Mutating an antibody Fv against a Hyphomicrobiales carrier domain

The starting design is an antibody Fv that sits against a largely helical face of a carrier domain-containing protein from Hyphomicrobiales. All structures and binding outcomes here are computed, and none has been measured.

Target sequence: METFELLKSTIVEISDVDPSEIAPDSKLVDMNLVSLDYVSIQVAVKRKYGIQIDLGELEKQNLVTINDFANYISTLRQ

Starting design: VH: QVQLVQSGAEVRKPGASVKVSCKASGDTSKLALYSWVRQAPGQGLEWMGSIVLLLGSTAYAQKFQGRVTITADESTSTAYMELSSLRSEDTAIYYCARQSADPSALASWGKGTLVTVSS VL: DIQMTQSPSTLSASIGDRVTITCRASEGVKHPVAWYQQKPGKAPKLLIYKNNKLQSGAPSRFSGSGSGTDFTLTISSLQPDDFATYYCQQEGITSGTFGGGTKLEIK

Numbering runs sequentially along each chain, and binder residues are marked VH or VL. VH V52 and VH L55 cover target V39, Q42 and V43. VH S104 and VL P32, K50 and E91 surround target V34, while VL I93 and T94 lie over the patch formed by target Y38, L55 and E59.

Round 1 is VH A101R, in CDR-H3, where the alanine only grazes target L36. Here the mutation raises predicted binding. The arginine lies along target I14 and L36, hydrogen bonds to the I14 backbone and forms a salt bridge with D37. Its length and positive charge probably let it use a site that alanine cannot reach. Elsewhere, VH S57 gains a hydrogen bond to target Q42 and VL K30 loses one to target N62. The variant becomes the working design.

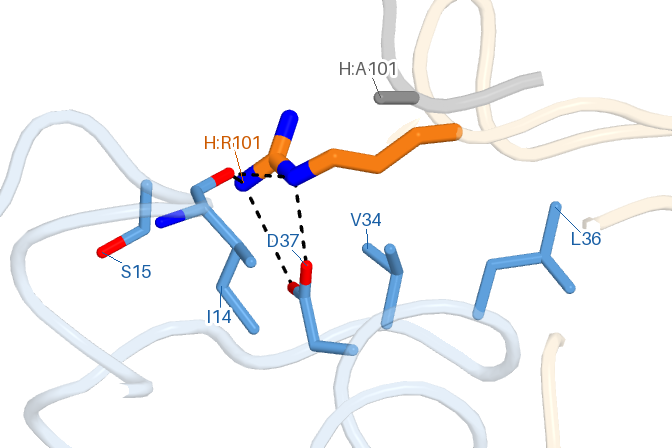
VH A101R near target I14, L36 and D37, with the old side chain in gray, the new one in orange and target residues in blue. Here and below, any dashes link polar atoms that lie close in one sampled model; the discussion ignores those that don't recur across predictions.

Round 2 is VL K30D, replacing a CDR-L1 lysine that brushes target V29. The change is predicted to make the Fv bind no differently. The aspartate finds no stable partner, and tolerance of a charge reversal suggests that this position contributes little. The lysine stays.

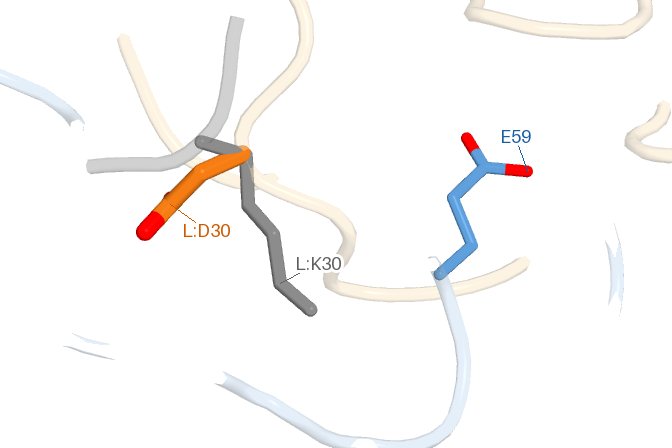
VL K30D with target E59.

Round 3 is VH P103K, at a CDR-H3 proline with no persistent target contact. With this variant, the Fv is expected to bind far more loosely. The complex cannot be modelled with confidence, so contacts offer no explanation. Proline restricts the backbone and may hold the loop in shape for its neighbours. It is retained.

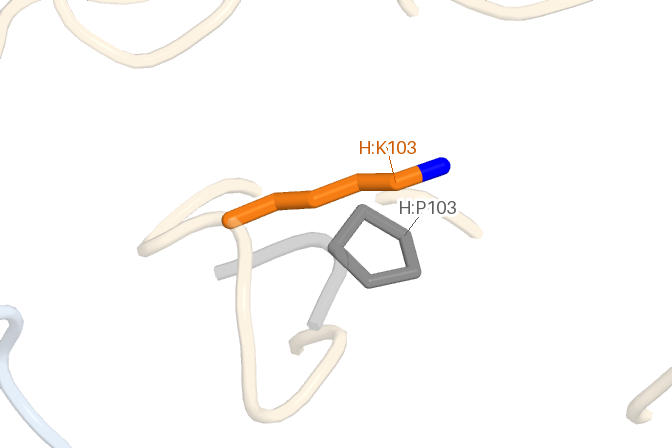
VH P103K, with no target residue near enough to draw.

Round 4 is VL I93W, in CDR-L3. The isoleucine rests against target Y38, L58 and E59, and its backbone hydrogen bonds to S35. The computed call on binding is neutral. Tryptophan keeps the three-residue patch covered, but the S35 bond goes, as do the VH contacts with target Q42 and the VL K50 contact with target V34. Its broad nonpolar surface may offset those losses. Isoleucine stays.

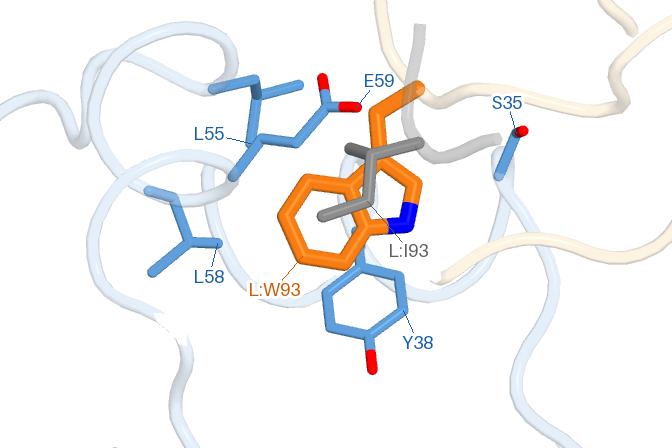
VL I93W among target S35, Y38, L55, L58 and E59.

Round 5 is VL K30Y, again at the lysine that skims target V29. Here the mutation keeps predicted binding steady. Tyrosine settles against target V29 and hydrogen bonds to N32, but these contacts may be too peripheral to matter. It is not kept.

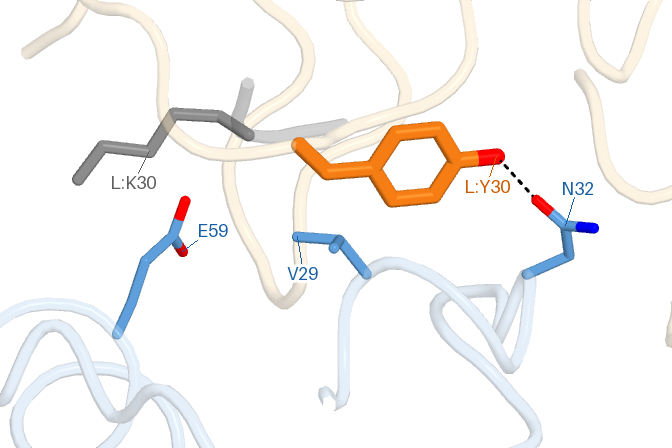
VL K30Y with target V29, N32 and E59.

Round 6 is VL T94H, where the CDR-L3 threonine leans on target L55. The modelled Fv binds about the same. Histidine holds that contact, and VL H31 gains a hydrogen bond to target E59. One partly polar side chain probably serves no better than another against leucine. The working design is unchanged.

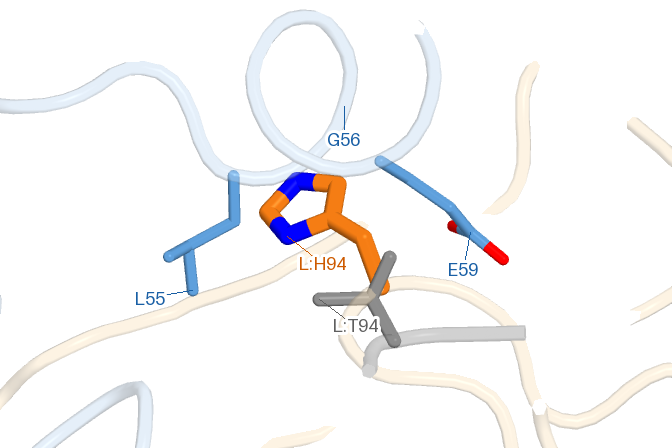
VL T94H beside target L55, G56 and E59.

Round 7 is VL T94L, at the same threonine against target L55. With this variant, the Fv is predicted to bind far more tightly. The partner is still L55, so no new contact accounts for the size of the gain. A fully nonpolar side chain likely matches the target leucine better than threonine or histidine does. The mutation joins the working design.

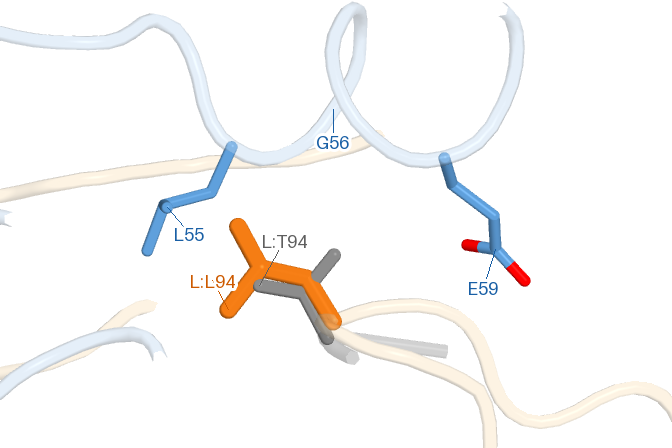
VL T94L beside target L55, G56 and E59.

Round 8 is VH V52I, at a CDR-H2 valine seated on target V39. The predicted effect on binding is unfavorable. Isoleucine makes only glancing contact with target V39 and L55. The VH L55 and S57 contacts with target Q42 are lost, along with the VL G92 backbone bond to target S35. The extra methylene may disturb a close fit. Valine stays.

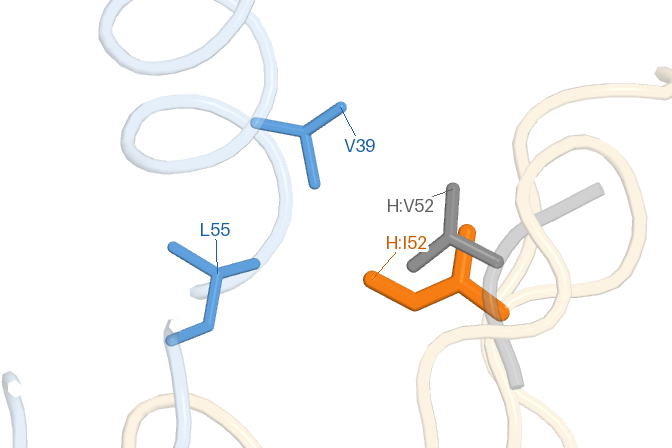
VH V52I with target V39 and L55.

Round 9 is VH L31Q, where the CDR-H1 leucine touches target L36 and V39. Here computed binding holds steady. Glutamine only brushes L36, and VH R101 trades its bond to the target I14 backbone for one to S40. The leucine's packing seems dispensable or compensated, but with no gain it stays.

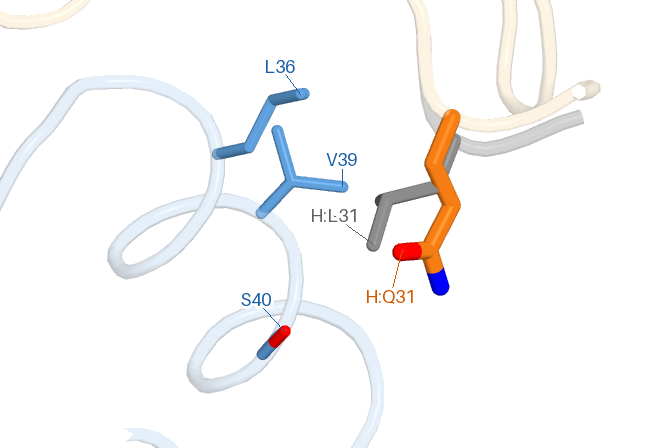
VH L31Q near target L36, V39 and S40.

Round 10 is VH A32Q, at the neighbouring alanine, which lightly touches target L36. The Fv is expected to bind no differently. Glutamine touches L36 just as lightly, so its added length apparently finds no use. It is set aside.

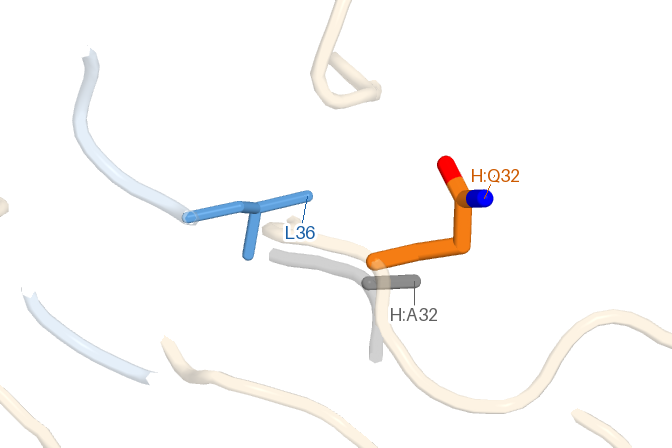
VH A32Q with target L36.

Round 11 is VH S104Y, at the CDR-H3 serine against target V34. With this variant, the modelled Fv binds more loosely. Tyrosine only skims target V34 and D37. VL K50 gains a salt bridge to target D37, but VH L31 leaves target L36 and VH R101 again swaps target I14 for S40. The ring may be too bulky for the site. Serine stays.

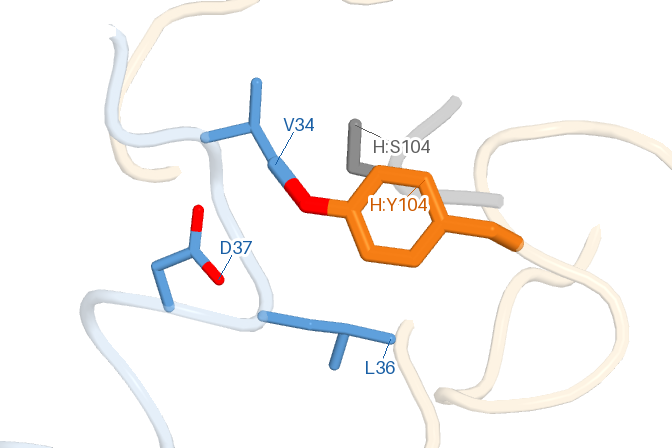
VH S104Y near target V34, L36 and D37, with the old binder laid onto the new pose.

Round 12 is VH S104N, a smaller change to the same serine on target V34. The computed call is unfavorable. Asparagine keeps V34, but VL K50 loses it, and VH R101 gives up its target I14 bond and L36 contact while gaining S40. Together with tyrosine, this suggests little room beyond serine, which is retained.

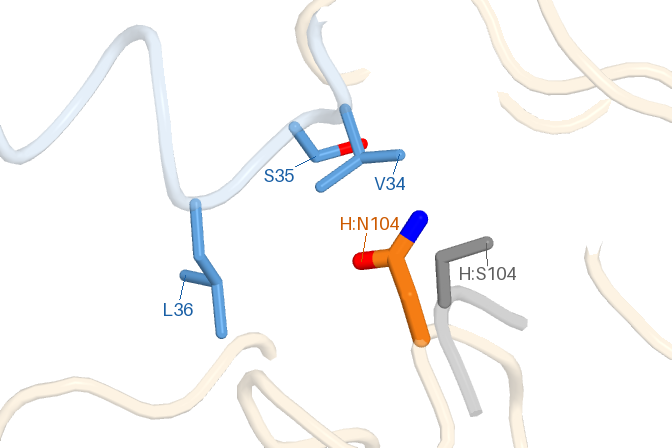
VH S104N near target V34, S35 and L36.

Round 13 is VL I93H. The isoleucine now contacts target Y38, L55, L58 and E59, with its backbone bonded to S35. Here the mutation sharply lowers predicted binding. Histidine keeps all of these except L55, a modest change for so large a drop. Since tryptophan was tolerated earlier, polarity is a likelier cause than ring bulk. Isoleucine stays.

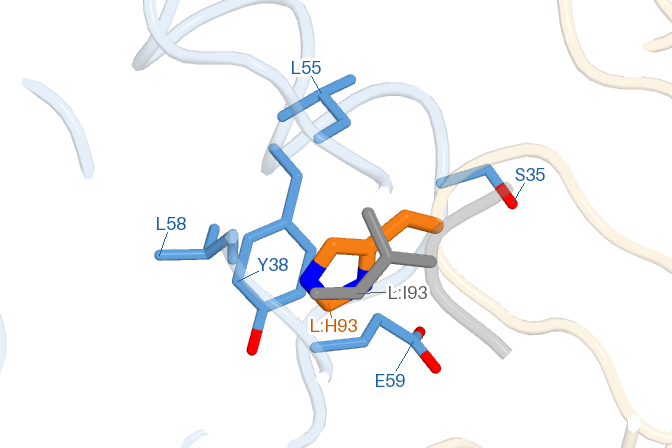
VL I93H among target S35, Y38, L55, L58 and E59.

Round 14 is VH S57Y, at the CDR-H2 serine that hydrogen bonds to target Q42. The change is predicted to make the Fv bind worse. Tyrosine lies against target Q42 and bonds to both Q42 and Q52, yet VH L31 and V52 lose target V39, and VH L55 loses Q42. The new polar contact probably fails to repay the lost packing. The mutation is dropped.

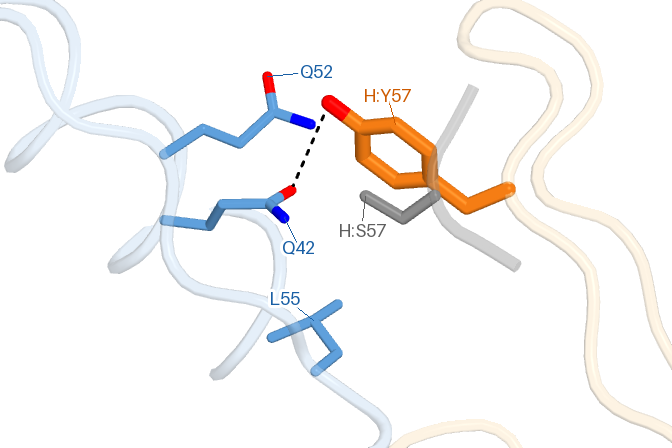
VH S57Y with target Q42, Q52 and L55.

Round 15 is VH L33R, at a CDR-H1 leucine that grazes target S35 and L36. With this variant, the Fv is expected to bind more tightly. Arginine hydrogen bonds to target S35, while the VL G92 backbone bond to that serine disappears. VH V52 gains target L36 and VH L54 gains target V39. A long hydrogen-bond donor seems to suit this spot, and the added packing may also help. The mutation is kept.

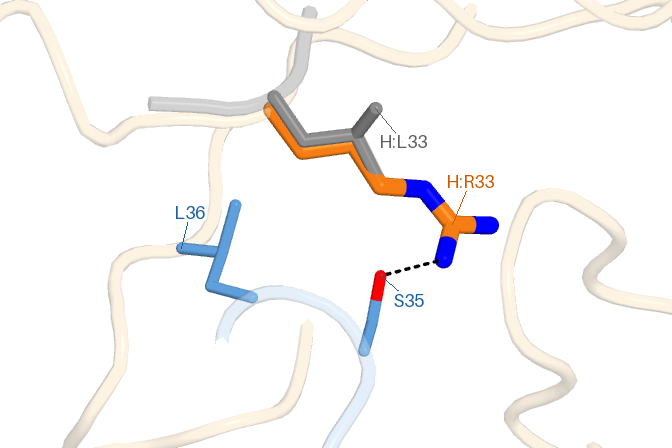
VH L33R with target S35 and L36.

The best design carries VH L33R+A101R and VL T94L. It is predicted to bind far better than the start, with a confidently modelled interface.

Final design: VH: QVQLVQSGAEVRKPGASVKVSCKASGDTSKLARYSWVRQAPGQGLEWMGSIVLLLGSTAYAQKFQGRVTITADESTSTAYMELSSLRSEDTAIYYCARQSRDPSALASWGKGTLVTVSS VL: DIQMTQSPSTLSASIGDRVTITCRASEGVKHPVAWYQQKPGKAPKLLIYKNNKLQSGAPSRFSGSGSGTDFTLTISSLQPDDFATYYCQQEGILSGTFGGGTKLEIK

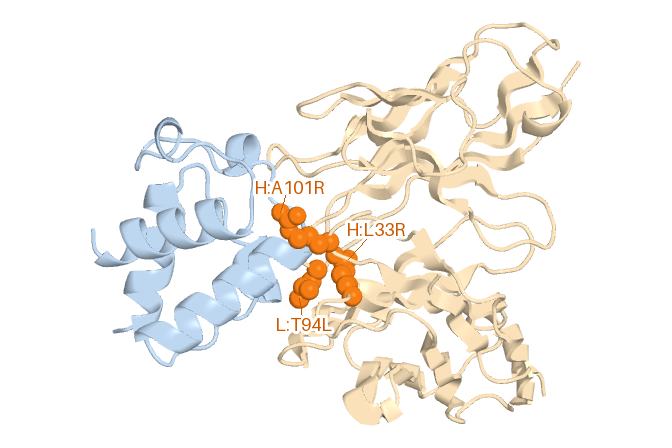
The final complex, with the target in pale blue, the binder in pale orange and side chains that differ from the start as orange spheres.

For this target, the predictions favor nonpolar cover with a few well-placed polar anchors. Target Y38, L55 and L58 suit isoleucine at VL 93 and leucine at VL 94, with that loop's backbone and VL S95 bonding to target E59. Target L36, V39 and V43 are covered by valine at VH 52 and the nearby VH leucines. Arginine is favored at VH 101, for target D37 and the I14 backbone, and at VH 33, for target S35.

The predictions also favor keeping proline at VH 103 and small serines at VH 57 and VH 104, facing target Q42 and V34. They argue against added bulk at VH 52, 57 and 104, and against histidine at VL 93. The changes tried at VL 30, VH 31 and VH 32 offer no predicted gain.